Biochemist: One lysine on the target's helix has an aspartate, a phenylalanine and another lysine from the binder crowded around it. The target is a bacterial NTP pyrophosphohydrolase MazG-like domain-containing protein, and the binder is a 91-residue minibinder.

Target sequence: MNKKTVSINELIKVCYAIARSKGWWDRRRSDAELIALMHSELSEALEALREHKPKEELAEELADCCIRIFDYCGRKKIDLERAILKKIEKNKNRPYRHGNKKY

Starting binder: SSYSLERYDVEDEDGNRLVVVVINANGPEPAIVVVIIKDAKSISRRAVENAVRAARRYAPGYVPVEVTVIDDDGDDDDYDWFVVINPVPAQ

Predicted starting complex, target first:
Amino acid sequence: MNKKTVSINELIKVCYAIARSKGWWDRRRSDAELIALMHSELSEALEALREHKPKEELAEELADCCIRIFDYCGRKKIDLERAILKKIEKNKNRPYRHGNKKY
Amino acid sequence: SSYSLERYDVEDEDGNRLVVVVINANGPEPAIVVVIIKDAKSISRRAVENAVRAARRYAPGYVPVEVTVIDDDGDDDDYDWFVVINPVPAQ
Repeated sequence: MNKKTVSINELIKVCYAIARSKGWWDRRRSDAELIALMHSELSEALEALREHKPKEELAEELADCCIRIFDYCGRKKIDLERAILKKIEKNKNRPYRHGNKKY
Repeated sequence: SSYSLERYDVEDEDGNRLVVVVINANGPEPAIVVVIIKDAKSISRRAVENAVRAARRYAPGYVPVEVTVIDDDGDDDDYDWFVVINPVPAQ
């Protein structure tokens, strides 16, 4: 019996397979609609913060957003893991904040 | 609550590589089991039966009502099929 850690891309495949099995992808959805649904989950997360909800509720909304992103990447064949690693490498080479300016 | 995600590399009786992902939740049975059938150019009834058998090793009392076979598009060399097993109470 081999037990190993799930990779980001494997988790994307799992989320997408489950969504497919529940019929989520049986009808066509525009990319704009799918992106808007990701934003809606972040809006719920912001609402949880503004209402001082327990961290567990915030985590639920953030997880909802992640699952929507994963489903989208699985459906659209986006190699998100590679994109994340590429971005991490790019950010490593950025200079320190612009003379200590705030964002 | 005892939520967990477990991943197993399995070789079936015909030499196919399977990745079994078990999602556990509150209860004696897994919430869901997903079998990824790696690098399969085509899928047969026997391959599906092997994947279900592999999943049952991790959920032995399971009576799946929803067994879904999903083609991961099959565009290139990376050909995966998925078998999704949802536990439901016996009717």

How do they meet?

Structural biologist: The binder lays a five-stranded sheet against that helix, which carries K13, and against the target's N-terminal tail. Every structure here is a model, and every binding outcome is a prediction from the modeled interface, not a measurement.

Biochemist: The first variant of the binder is R7D/I23V. What do those residues touch?

Structural biologist: R7, on strand 1, lies against target K4, V6 and E10 and forms a salt bridge with E10. I23 only grazes target V14 and I18. The pair gives a large predicted loss, with no reliable placement of the binder. Aspartate might repel E10, but neither mutation can be singled out.

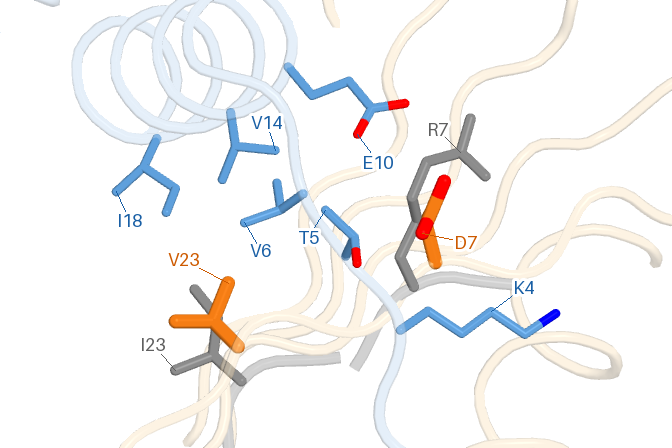
R7D/I23V near target K4, V6, E10, V14 and I18, with old side chains gray, new ones orange and target residues blue. Each close-up shows one of several predicted models, with close polar atoms joined by dashes; the description keeps to bonds found in a majority of the models.

Biochemist: What about R7A alone, which removes the bridge to target E10?

Structural biologist: It is favored by the calculation and becomes the working design. A7 touches target K4 and hydrogen-bonds to it, backbone to backbone. Binder D9 gains a hydrogen bond to target N2, and binder D71 a salt bridge to target R20. A small side chain probably lets the strand settle closer to the tail.

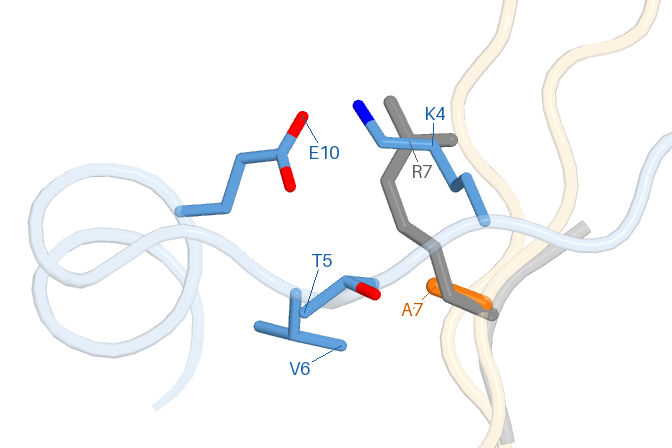
R7A beside target K4, T5, V6 and E10.

Biochemist: With alanine in place, what does I36P do?

Structural biologist: I36, on strand 3, just brushes target E10, K13 and V14. Predicted binding is sharply reduced, and no convincing complex emerges. Proline lacks the amide hydrogen that strands pair through, so it may disrupt the sheet.

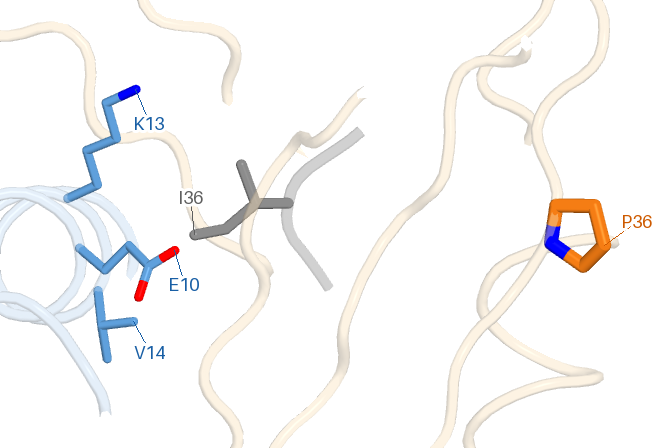
I36P laid onto the earlier design's pose, near target E10, K13 and V14.

Biochemist: And D73P, on strand 4?

Structural biologist: D73 makes only glancing contact with target Y16, R20, R75 and K77. The variant comes out ahead in the prediction and is carried forward. P73 hydrogen-bonds through its backbone to K77, and its rigid ring may hold the carbonyl in a suitable orientation.

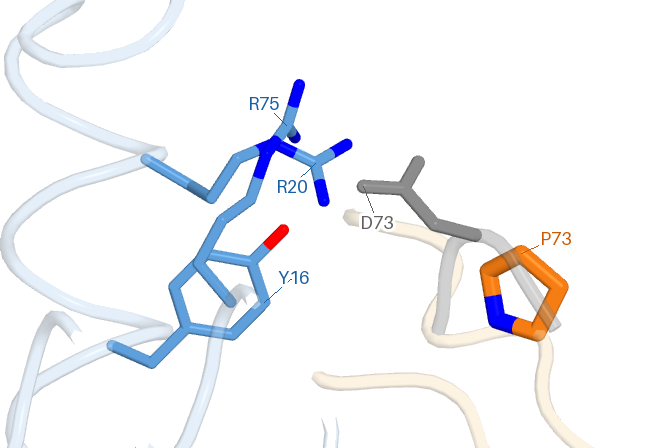
D73P with target Y16, R20 and R75.

Biochemist: Where does P30D/P87L act?

Structural biologist: P30 is in a loop and P87 on strand 5, neither in lasting contact with the target. The pair yields a predicted gain and joins the working design. The new residues make no consistent contact either, so the interface offers no explanation, and the credit cannot be divided.

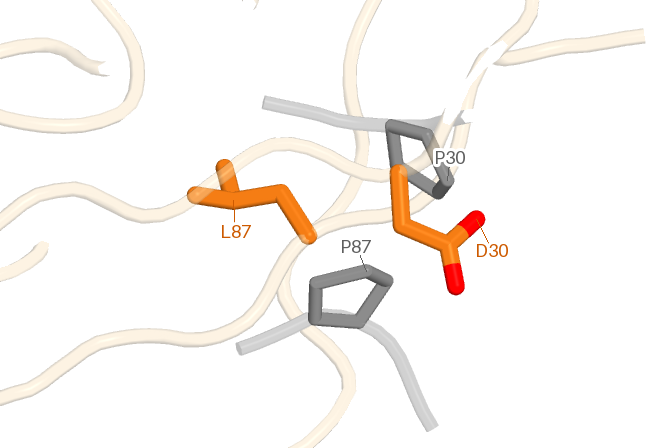
P30D/P87L, with no target residue close enough to draw.

Biochemist: How does A7E fare, given the lysine nearby?

Structural biologist: A7 contributes its backbone hydrogen bond with target K4. Glutamate is strongly disfavored by the calculation. It keeps that bond and adds a salt bridge to K4, but sits near the like charge of target E10, while binder D9 loses its side of a hydrogen bond to target N2. Extra length and repulsion may together unsettle the tail.

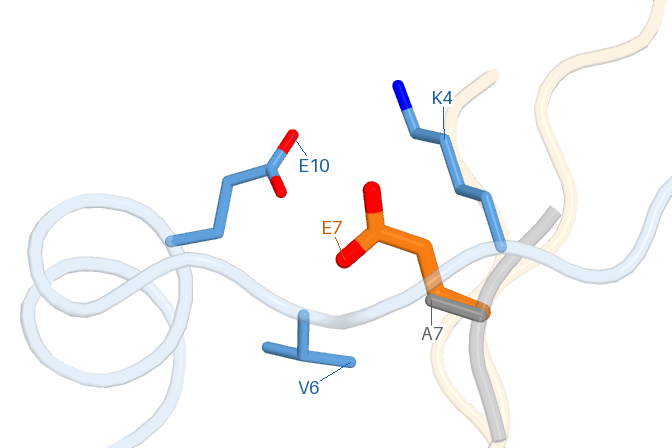
A7E among target K4, V6 and E10.

Biochemist: What happens with I70V?

Structural biologist: I70, on strand 4, rests against target R20 and S21. Predicted binding is essentially unchanged, so isoleucine stays. Valine retains R20 but loses S21, suggesting that the extra carbon adds little.

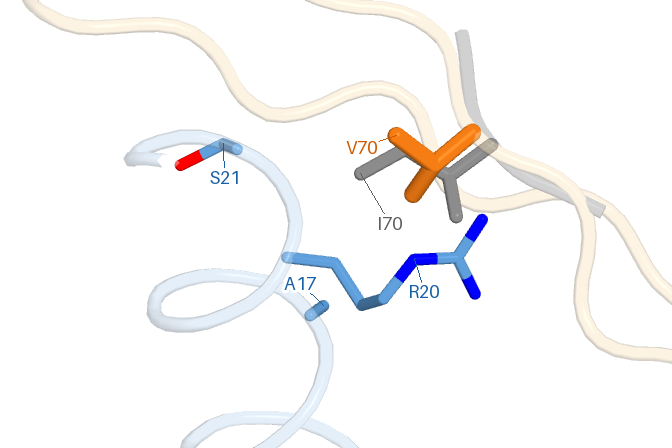
I70V facing target A17, R20 and S21.

Biochemist: And I36Y?

Structural biologist: In the working design, I36 leans on target K13. The predicted effect is strongly negative. Tyrosine still touches K13, but binder D72 loses its salt bridge there, P73 its bond to target K77, and F82 its contact with target Y16. Although D72 picks up Y16, the bulky ring seems to disturb the surrounding fit.

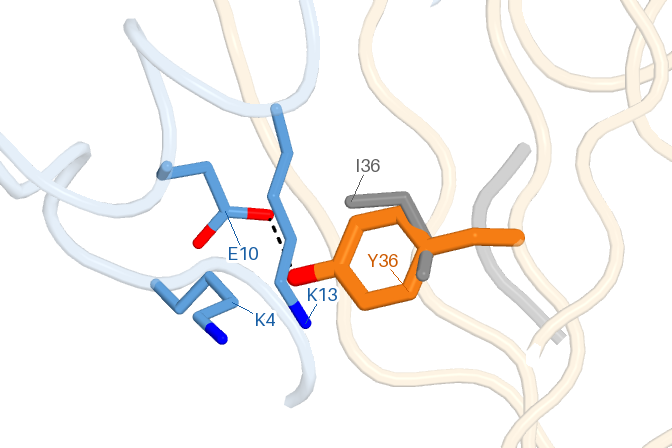
I36Y near target K4, E10 and K13.

Biochemist: What does Y8W do on strand 1?

Structural biologist: Y8 lies along target N2 and K3. The prediction is about level, and tyrosine remains. Tryptophan covers the same residues, though binder D9 drops a hydrogen bond to N2. Either ring appears to serve.

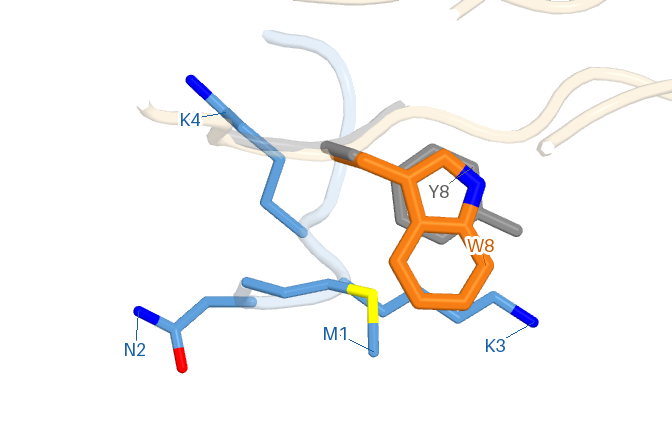
Y8W alongside target M1, N2, K3 and K4.

Biochemist: How about A7M, with an uncharged side chain?

Structural biologist: Again the alanine offers only its backbone bond to target K4. Methionine comes out far behind in the prediction. It preserves the bond and reaches target K4, V6 and E10, but binder Y8 loses target N2. Bulk alone may be enough to shift the tail unfavorably.

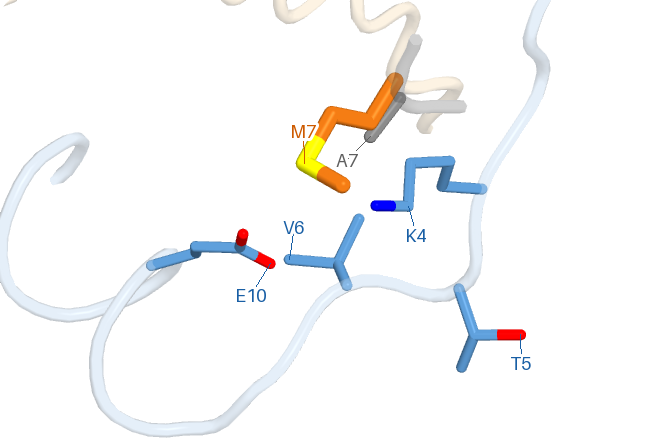
A7M against target K4, T5, V6 and E10.

Biochemist: What about D80E?

Structural biologist: D80, on strand 5, forms a salt bridge with target K13. The predicted effect is neutral, and the mutation is not kept. Glutamate makes the same bridge, while binder D72 loses its own to K13. Minor contacts appear elsewhere, and either acid seems adequate.

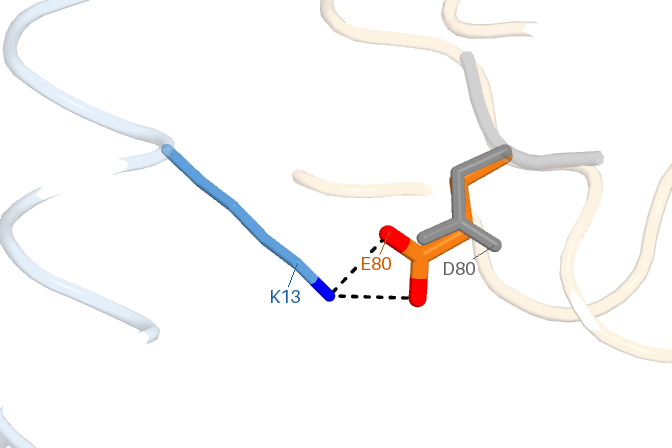
D80E with target K13.

Biochemist: And D72S, which removes a charge?

Structural biologist: D72, on strand 4, pairs with target K13 and K77. The calculation shows no real preference, so aspartate stays. Serine hardly reaches K77, but binder P73 now nestles against target Y16, R75 and K77, which may offset the lost bridges.

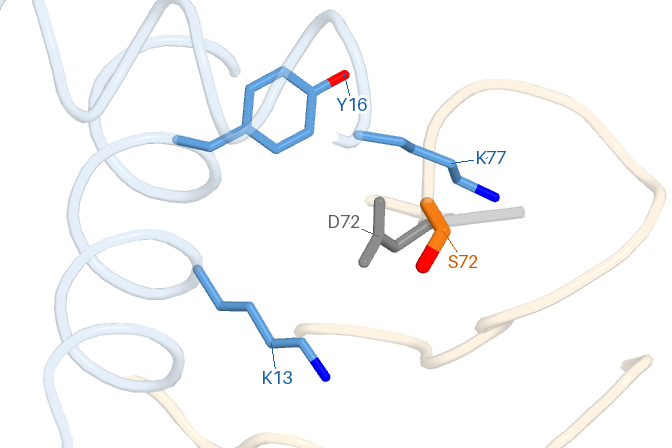
D72S near target K13, Y16 and K77.

Biochemist: Does V19I change anything?

Structural biologist: V19, on strand 2, skims target E10. There is no appreciable predicted gain or loss, and valine is retained. Isoleucine is just as peripheral, which may explain the result, although binder D9 loses its salt bridge to target K4 and a hydrogen bond to N2.

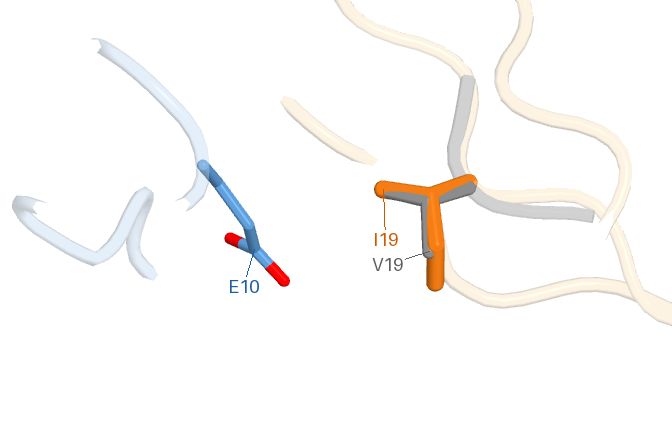
V19I beside target E10.

Biochemist: What about L5M?

Structural biologist: L5, on strand 1, sits against target V6. Predicted binding holds about steady, leaving leucine in place. Methionine keeps V6 and extends to target L11, but that extra reach apparently adds little.

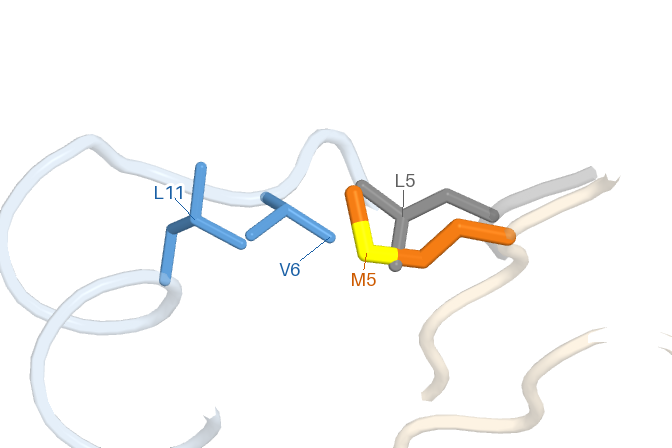
L5M with target V6 and L11.

Biochemist: How does F82H do?

Structural biologist: F82, on strand 5, covers target K13, Y16 and A17. The result is a large predicted loss. Histidine keeps K13 and A17 but loses Y16, and binder D9 gives up its bridge to target K4. A polar ring probably suits this patch poorly, since alanine and the stem of lysine offer a hydrocarbon surface.

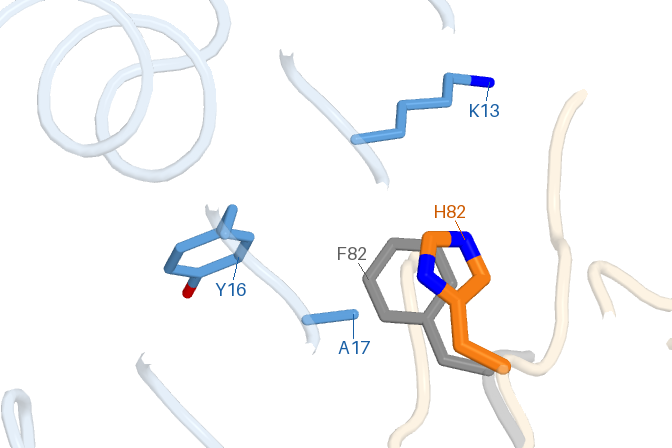
F82H over target K13, Y16 and A17.

Biochemist: And F82L, replacing the same contacts with an aliphatic side chain?

Structural biologist: It comes out about even in the prediction, so phenylalanine stays. Leucine also touches target K13 and A17 without Y16. Since histidine has the same partners, nonpolar character seems to matter more than a ring or the Y16 contact.

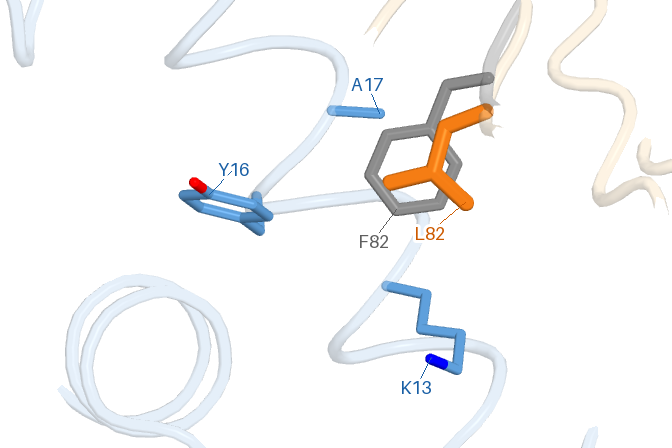
F82L over target K13, Y16 and A17.

Biochemist: What does D71W/F82N give?

Structural biologist: D71, on strand 4, holds target R20 through a salt bridge and a backbone hydrogen bond, while F82 covers the patch just described. The pair is disfavored by the calculation. Tryptophan scarcely meets R20, and asparagine touches only target A17, though binder D72 shifts to bridge R20. Lost charge pairing and lost nonpolar cover could each contribute.

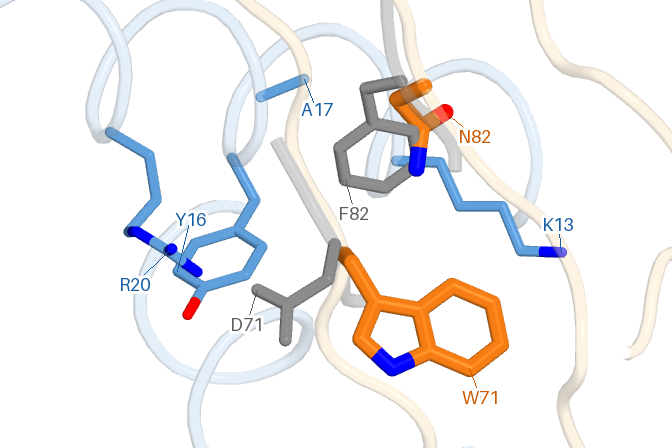
D71W/F82N with target K13, Y16, A17 and R20.

Biochemist: And A7W?

Structural biologist: It replaces the alanine whose backbone pairs with target K4. Predicted binding is greatly reduced. Tryptophan contacts target K4, V6 and E10, but the backbone bond disappears, as do binder D9's backbone pairing with target N2 and the contacts of binder E6 and Y8 with target K3. The indole probably pries the tail away.

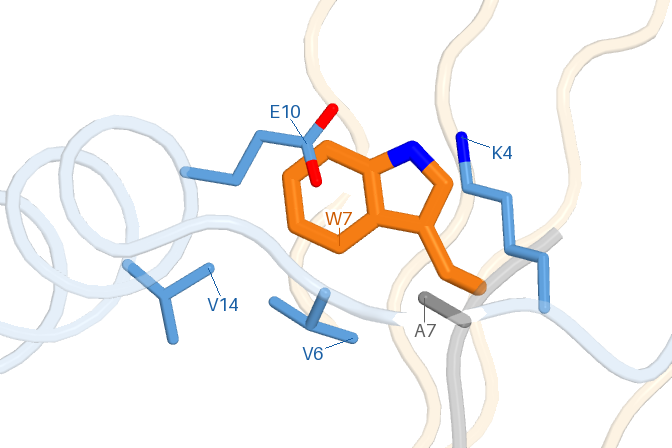
A7W among target K4, V6, E10 and V14.

Biochemist: Which design is best overall?

Structural biologist: The one carrying R7A/P30D/D73P/P87L. It comes out far ahead of the start in the prediction, with a confidently modeled interface.

Final binder: SSYSLEAYDVEDEDGNRLVVVVINANGPEDAIVVVIIKDAKSISRRAVENAVRAARRYAPGYVPVEVTVIDDPGDDDDYDWFVVINLVPAQ

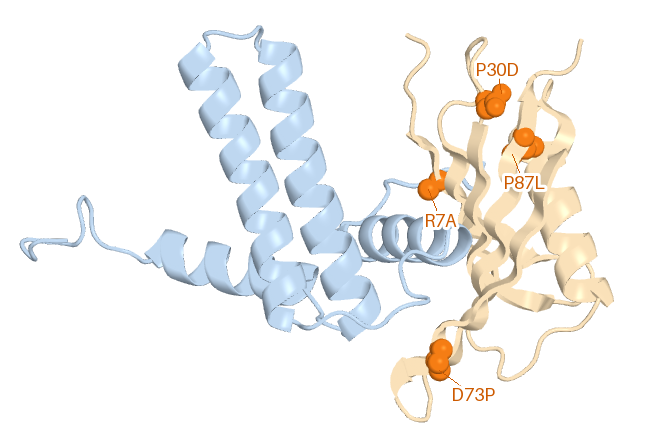
The whole final complex, with the target pale blue, the binder pale orange and side chains that differ from the start as orange spheres.

Biochemist: So what does this target want from a binder?

Structural biologist: At the tail, the predictions favor backbone pairing, with binder A7 against target K4 and D9 against N2. Position 7 does best small, flanked by a nonpolar residue at 5 and an aromatic at 8.

Along the helix they favor a nonpolar face. Binder V21, I32 and V34 cover target V14 and I18 in the model, though they are never varied. Isoleucine suits position 36, isoleucine or valine 70, and phenylalanine or leucine 82. Binder acids at 71, 72 and 80 meet target R20, K13 and K77, although the one at 72 appears dispensable. Proline at 73 is favored, as is P30D/P87L for reasons the contacts do not reveal.

The predictions argue against long or bulky side chains at 7, proline or tyrosine at 36, and polar residues at 82, even when a mutation brings a new contact or salt bridge.